User: Which surface of the target does this nanobody cover? The target is a DUF732 domain-containing protein from Pseudomonadota.

Target sequence: MTFKRRVKEVMSKGLWMKRVPQRRVRASVLALAAALSLPLHAADMGDTDAQYAAVATLGESNGIALQCKYLDLVREMKQAVVAHAPKERSFGMAFDDATNRAFLAFAHENATCPTHATLAQQVGERIEGVARAFAAQ

Starting nanobody: EVQLQASGGGLVQAGGSLRLSCAASRSISGFYFMGWYRQAPGKQRELVASIFGSGSTEYPDSVKGRFAISRDNAENTVYLQMNSLKPEDTAVYYCNTIDNDIEDFWGQGTQVTVSS

Co-folded model of the target and the binder:
Amino acid sequence: MTFKRRVKEVMSKGLWMKRVPQRRVRASVLALAAALSLPLHAADMGDTDAQYAAVATLGESNGIALQCKYLDLVREMKQAVVAHAPKERSFGMAFDDATNRAFLAFAHENATCPTHATLAQQVGERIEGVARAFAAQ
Amino acid sequence: EVQLQASGGGLVQAGGSLRLSCAASRSISGFYFMGWYRQAPGKQRELVASIFGSGSTEYPDSVKGRFAISRDNAENTVYLQMNSLKPEDTAVYYCNTIDNDIEDFWGQGTQVTVSS
Repeated sequence: MTFKRRVKEVMSKGLWMKRVPQRRVRASVLALAAALSLPLHAADMGDTDAQYAAVATLGESNGIALQCKYLDLVREMKQAVVAHAPKERSFGMAFDDATNRAFLAFAHENATCPTHATLAQQVGERIEGVARAFAAQ
Repeated sequence: EVQLQASGGGLVQAGGSLRLSCAASRSISGFYFMGWYRQAPGKQRELVASIFGSGSTEYPDSVKGRFAISRDNAENTVYLQMNSLKPEDTAVYYCNTIDNDIEDFWGQGTQVTVSS
């Protein structure tokens, strides 16, 4: 399994850390907090699989919501993908493929719809997962 | 507001083919989901084909390989090609869409009767 690496380094002006805390607190342990600038570029490289997985996982809940006619949840999940994912066909396709598979499976298994409250909780957790996957640095 | 007009049903002998059409009153490029359902007398309505805006399609095993859903954005029409028809395919067929604002629309049914 090979992933294409598209590394884009963004030079950080991490001068935010010029302020030295007062010495009233215990003698300084050297804080190595200056490395935050690197994670910003890593999000484009290391997180693509997690991004696709998060979108597909949300799509599974969307297929159930669509079959159960919880259209407010369908609207919320579609909005979450638009808000957090780049406008690329590949992410929309991943969401739709997962939605379609779950929708068909639920329709033909005579499955009992979860309650709106139960599915809404799962949807909320999975929307947060999408947000984290695209905000990861 | 979307209006859907389903047509193309009729009487056909087993082994025959039909193509159903679902004409929309607006551009179907703005639809998120389009599907065909059928309902036989005394039975529950069942999904037989789905297509999403991305082009993702799915079919239940009962019709997979025999039915094909497609769309023509220029004609604002969704099609269901039904081949190798069997008497158990006899039903009223309905088209359904959900648009990009996640509003649900249904067409009138079209009768398909497959004689042995």

Expert: It covers a mostly helical face, where the target's hydrophobic Leu66, Leu71, Val74, Phe103 and Leu104 lie among polar residues such as Lys69, Arg75, Asp96 and Asn100. Numbering runs sequentially along each chain, not by an antibody scheme. All structures and effects on binding here are a prediction model's presumably reasonable guesses, not measurements.

User: What do F33G in CDR1 and I98Q in CDR3 do together?

Expert: The predicted effect is strongly negative. In the starting design, Phe33 rests on target Phe103 and Ile98 on target Leu66, whereas the mutant cannot be placed reliably. Losing hydrophobic side chains is a plausible cause, though neither substitution can be singled out.

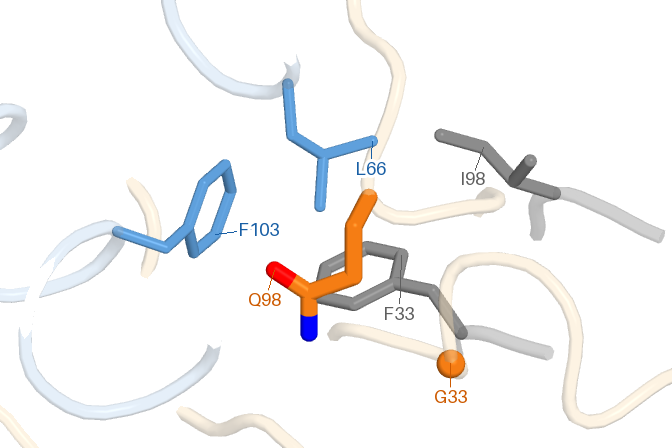
F33G and I98Q are overlaid on the earlier pose near target Leu66 and Phe103, with old side chains gray, new ones orange and target residues blue. Here and below, any dashes link polar atoms that lie close in one sampled model; the discussion ignores those that don't recur across predictions.

User: What about S54N in CDR2?

Expert: It ranks about level with the start, which remains the running best. Binder Ser54 touches target Met93 and hydrogen-bonds to Asp96, while asparagine only leans on Asp96. New hydrogen bonds elsewhere, to target Lys69 and Lys78, may offset the loss.

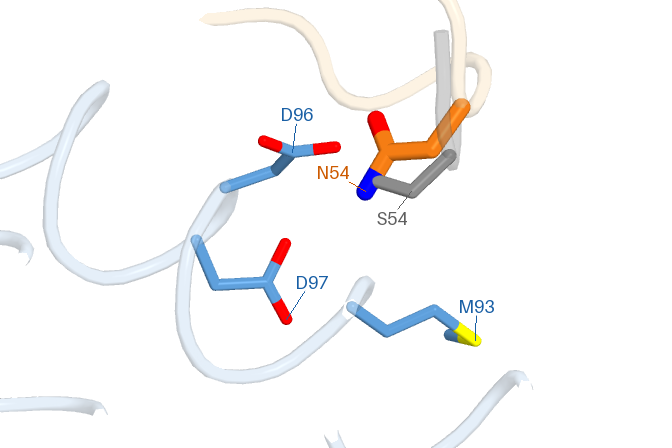
S54N is shown beside target Met93, Asp96 and Asp97.

User: And Y32K in CDR1?

Expert: The calculation strongly disfavors it. Binder Tyr32 hydrogen-bonds to target Asn62 and lies against Lys78; with lysine, no dependable arrangement emerges. Removing the ring and bringing a positive charge near the target's lysine could both contribute.

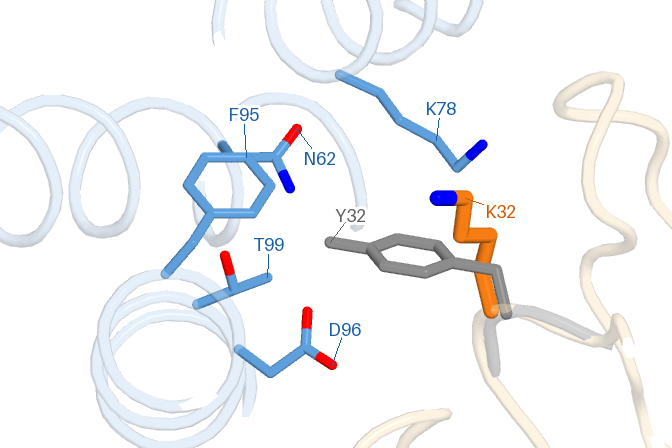
Y32K is overlaid on the earlier pose near target Asn62, Lys78 and Phe95.

User: How does F52T in CDR2 fare?

Expert: This mutant ranks lower. Binder Phe52 spans target Leu66, Asp96, Thr99 and Asn100, but threonine reaches only Asp96 and Asn100. The shorter side chain probably leaves useful nonpolar surface uncovered, with nothing gained in return.

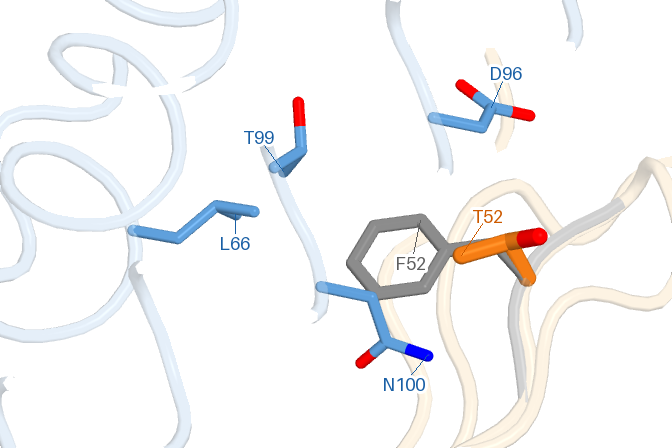
F52T is shown with target Leu66, Asp96, Thr99 and Asn100.

User: What happens with M34S in CDR1 and I102M in CDR3?

Expert: The predicted effect is positive, and both enter the running best. Binder position 34 has no steady target contact before or after. Met102 keeps isoleucine's contacts with target Val74 and Arg75 and reaches Lys78, giving up Leu71 and a backbone hydrogen bond to Arg75. Binder Tyr32 gains target Val74, and binder Phe33 replaces Ile98 against target Leu66. Flexible methionine may suit the long carbon stems of arginine and lysine, but an indirect effect of Ser34 is also possible.

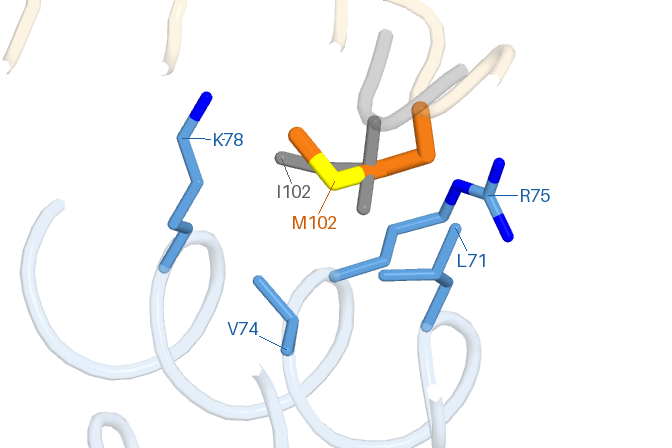
I102M is shown among target Leu71, Val74, Arg75 and Lys78.

User: What does D104E in CDR3 do?

Expert: It ranks higher and is carried forward. Both acids form a salt bridge with target Lys69, but glutamate also lies against that side chain, presumably thanks to its extra methylene. Binder Met102 picks up target Leu71, while binder Asn96 loses its hydrogen bond to target Lys69.

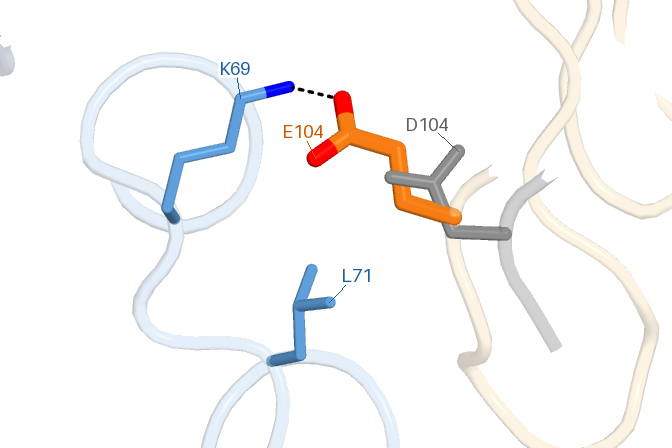
D104E is shown beside target Lys69 and Leu71.

User: And D101N, in the same loop?

Expert: The predicted effect is neutral, so Asp101 stays. Either residue hydrogen-bonds to target Arg75 through the backbone, which may be why the charge matters little. Binder Met102 slips off target Leu71 without evident cost.

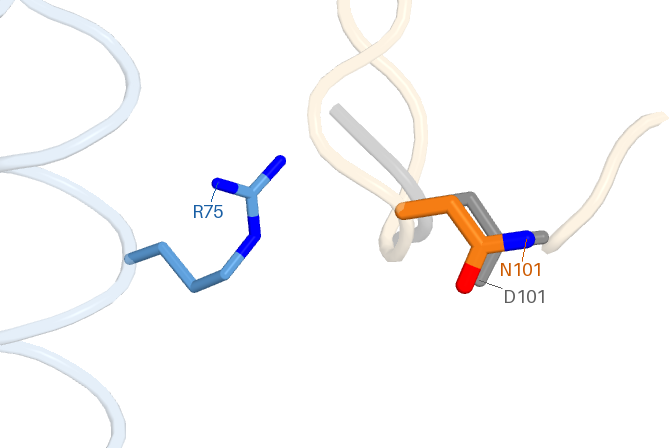
D101N is shown with target Arg75.

User: How about Y32T with S56W in CDR2?

Expert: This pair ranks far lower, and its placement on the target is uncertain. In the running best, Tyr32 meets target Asn62, Val74 and Lys78, and Ser56 hydrogen-bonds to target Asp97 and Asn100. Threonine may be too short for the first site, tryptophan too bulky for the second, or both.

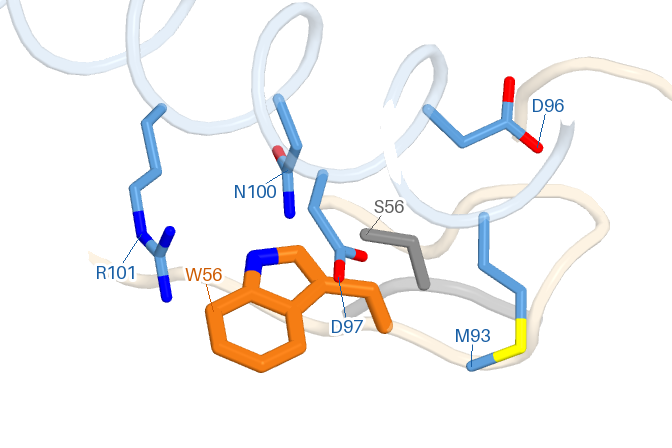
S56W is shown near target Asp96, Asp97, Asn100 and Arg101.

User: What about G53H in CDR2 and N100Y in CDR3?

Expert: They are heavily disfavored. Binder Gly53 only grazes target Asp96, and histidine forms a hydrogen bond to it. The binder's position 100 stays at the fringe of target Lys78. The whole binder shifts, however, which suggests that the added bulk disturbs the fit more than the new bond helps.

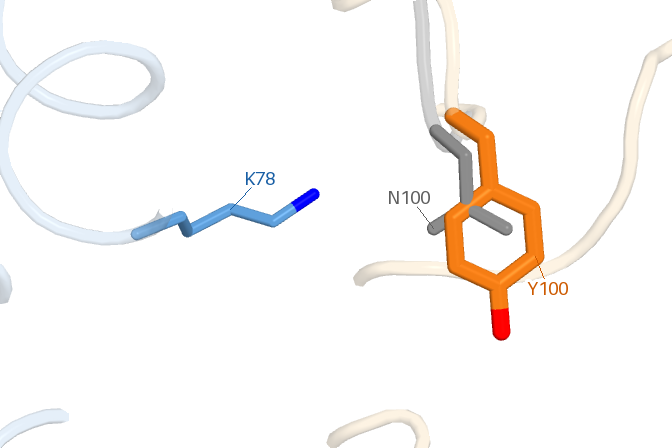
The binder's N100Y is shown beside target Lys78.

User: What do F52S and G53R do together?

Expert: The ranking is essentially unchanged, and neither is kept. Binder Ser52 retains only target Asp96 from the ring's contacts, and Arg53 sits near the like charge of target Lys78. Binder Phe33 gains target Asn100 and binder Glu58 gains target Leu104, but other contacts disappear. The contacts do not really explain this tolerance.

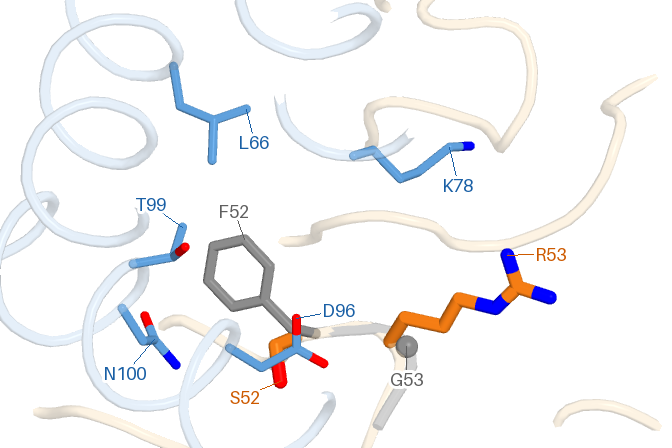
F52S and G53R are shown with target Leu66, Lys78, Asp96 and Asn100.

User: And F52W?

Expert: Its predicted effect is large and negative. Tryptophan trades target Asp96 for Phe103, while binder Ser50 loses its hydrogen bond to target Asn100. Binder Leu47 and Ser54 also leave target Leu104 and Met93, respectively. Despite some gains elsewhere, the larger ring seems to displace its neighbors.

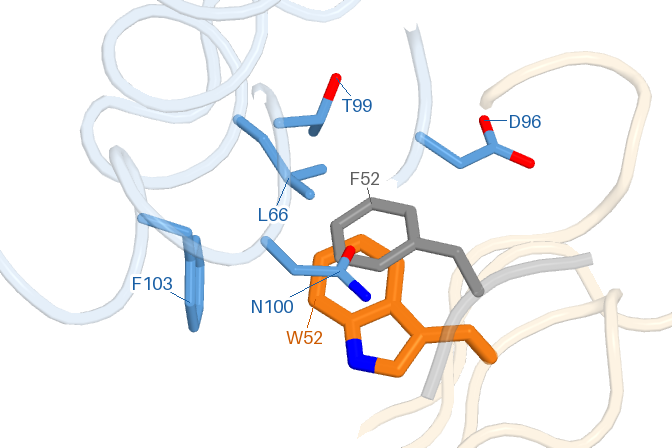
F52W is shown among target Leu66, Asp96, Asn100 and Phe103.

User: How does F33V with S54L compare?

Expert: The calculation favors it, making it the running best. Binder Val33 keeps target Phe103 and yields target Leu66 to binder Tyr32. Leu54 lacks serine's hydroxyl bond to target Asp96, but covers target Gly92 and Met93, with backbone hydrogen bonds to Arg89 and Asp96. Framework residues Glu46 and Leu47 now reach target His108 and Ala107, respectively. Leucine may suit the flat patch that glycine leaves on a helix, though the credit cannot be divided.

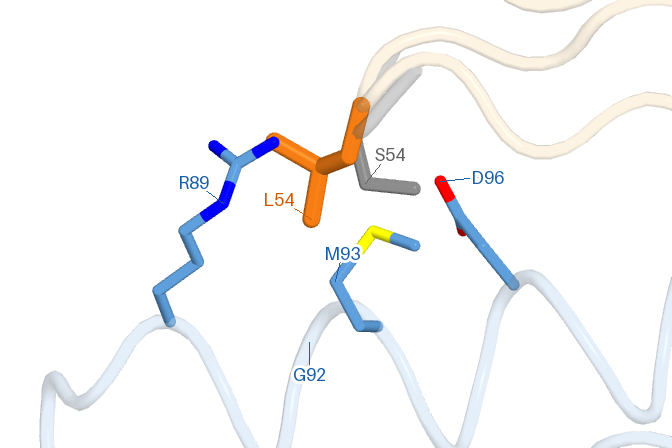
S54L is shown against target Arg89, Gly92, Met93 and Asp96.

User: What about S56N and E104S?

Expert: The mutant ranks far below the running best, with no trustworthy docking arrangement. It replaces Ser56, which hydrogen-bonds to target Asp97 and Asn100, and removes the charge that pairs with target Lys69. Disrupting either polar anchor could be responsible.

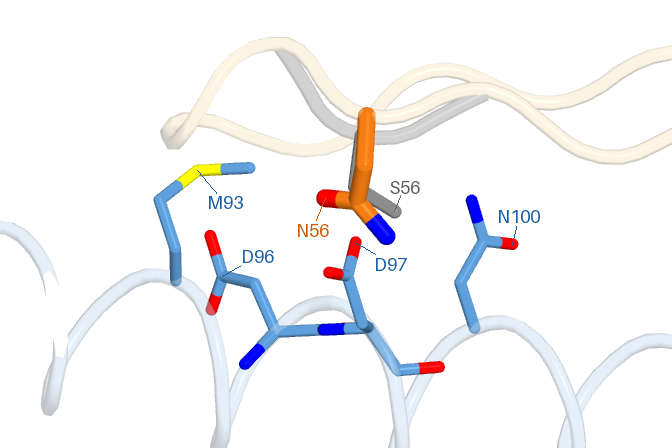
S56N is overlaid on the earlier pose near target Asp96, Asp97 and Asn100.

User: And L54Y with E58D, both in CDR2?

Expert: The predicted effect is negative. Tyr54 keeps leucine's contacts and adds packing against target Arg89 and Asp96. The shorter Asp58 leaves target Asn100 and Arg101 for Leu104, and binder Val33 loses target Phe103. Those losses may outweigh the tyrosine's wider coverage.

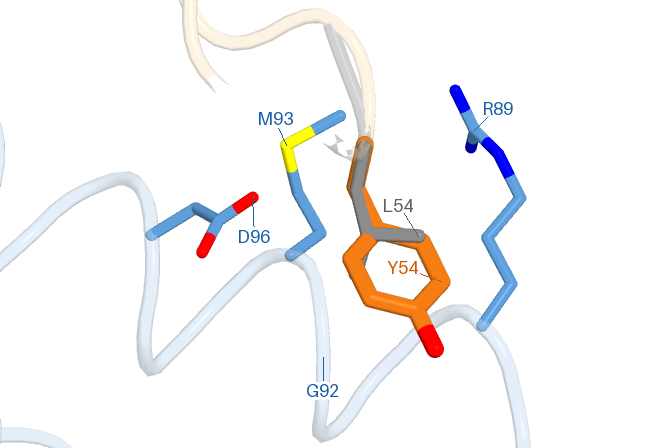
L54Y is shown near target Arg89, Gly92, Met93 and Asp96, with the old binder overlaid on the new pose.

User: What happens with S56T and T57P?

Expert: They are disfavored. Thr56 has backbone hydrogen bonds to target Asp97 and Asn100 but lacks serine's side-chain bonds and close packing. Binder position 57 hardly reaches target Asn100 either way. Binder Val33 loses target Phe103, and Leu54 its bond to target Arg89. Either the added methyl or the rigid proline might distort CDR2.

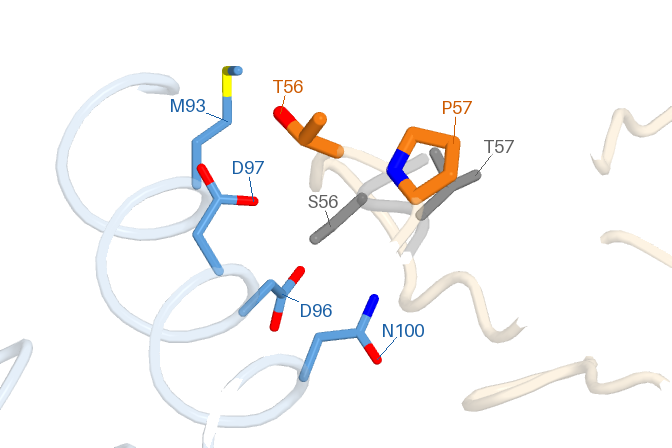
S56T and T57P are shown beside target Asp96, Asp97 and Asn100.

User: How do L54W and M102V fare?

Expert: They rank much lower. Trp54 spreads over target Arg89, Gly92, Met93 and Asp96 but loses the backbone hydrogen bond to Arg89. Val102 touches the same target residues as methionine. These modest contact changes do not account for so large a drop.

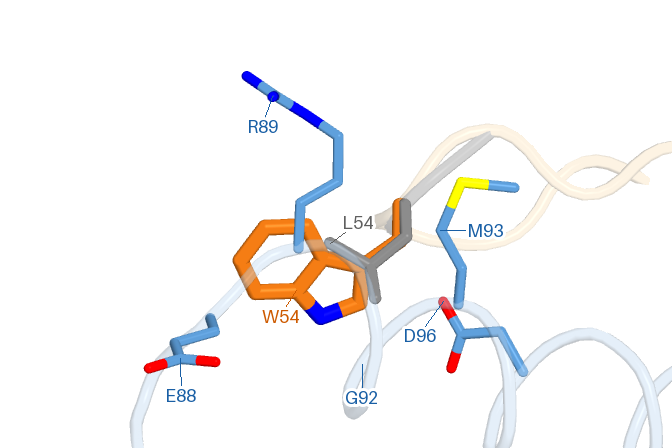
L54W is shown near target Glu88, Arg89, Met93 and Asp96, with the old binder overlaid on the new pose.

User: What about Y32K combined with F52Q?

Expert: The calculation is strongly against it. Lys32 touches target Leu66 and Val74 but lacks tyrosine's hydrogen bond to Asn62. Gln52 hydrogen-bonds to target Asn100 while abandoning the rest of the ring's footprint. The result agrees with Y32K alone, so the glutamine's share is unclear.

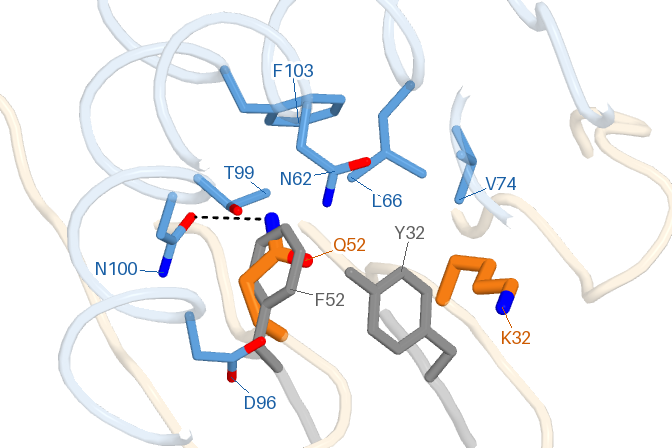
Y32K and F52Q are shown with target Asn62, Leu66, Val74 and Asn100.

User: And E104P?

Expert: It ranks lower. Glutamate's salt bridge and packing with target Lys69 vanish, and proline makes no lasting contact. The lost charge pair is the likely cause, although proline may also constrain CDR3.

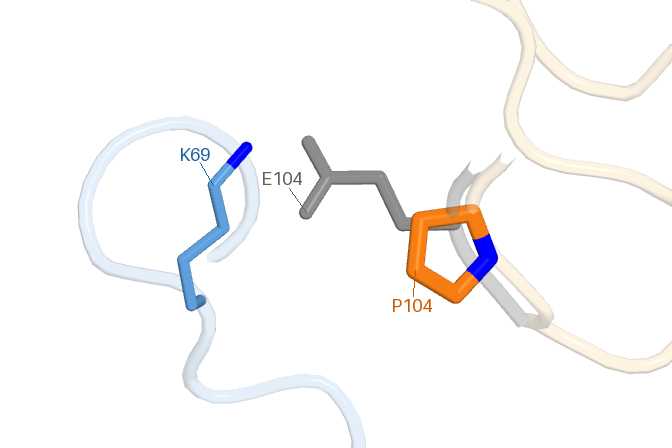
E104P is shown beside target Lys69.

User: Which design is best overall?

Expert: The one carrying F33V, M34S, S54L, I102M and D104E. It ranks far above the start, and its interface is predicted with confidence.

Final nanobody: EVQLQASGGGLVQAGGSLRLSCAASRSISGFYVSGWYRQAPGKQRELVASIFGLGSTEYPDSVKGRFAISRDNAENTVYLQMNSLKPEDTAVYYCNTIDNDMEEFWGQGTQVTVSS

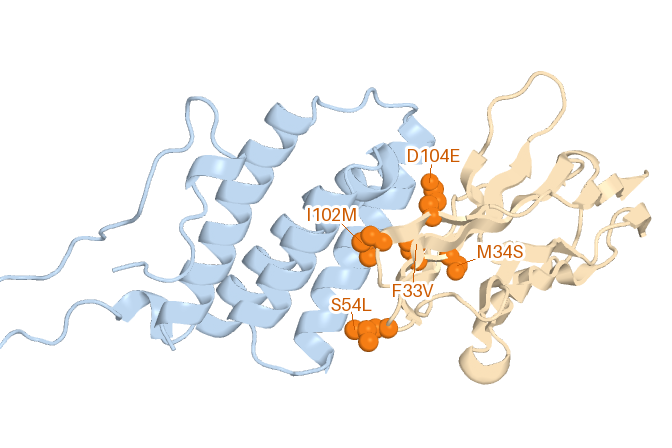
The final complex shows the target in pale blue and the binder in pale orange, with side chains that differ from the start as orange spheres.

User: What does this target want from a binder?

Expert: Single substitutions give the clearest guidance. The predictions favor tyrosine over lysine at binder position 32, beside target Asn62 and Lys78, and glutamate at 104 to reach target Lys69. At 52 they prefer phenylalanine to threonine or tryptophan, although serine is tolerated alongside Arg53.

Evidence from pairs is less certain. It favors a small hydrogen-bonding serine at binder position 56 for target Asp97 and Asn100, leucine at 54 over target Gly92 and Met93, and methionine at 102 across target Leu71, Val74, Arg75 and Lys78. It also supports a hydrophobic residue at 33 against target Phe103 and keeping glutamate at 58 near target Arg101.

The calculation disfavors mutants that remove the acid at binder position 104, replace Tyr32 or Ser56, or carry a large aromatic at 54. An added hydrogen bond or a wider local contact is no guarantee of better predicted binding, so the fit of the whole interface needs checking.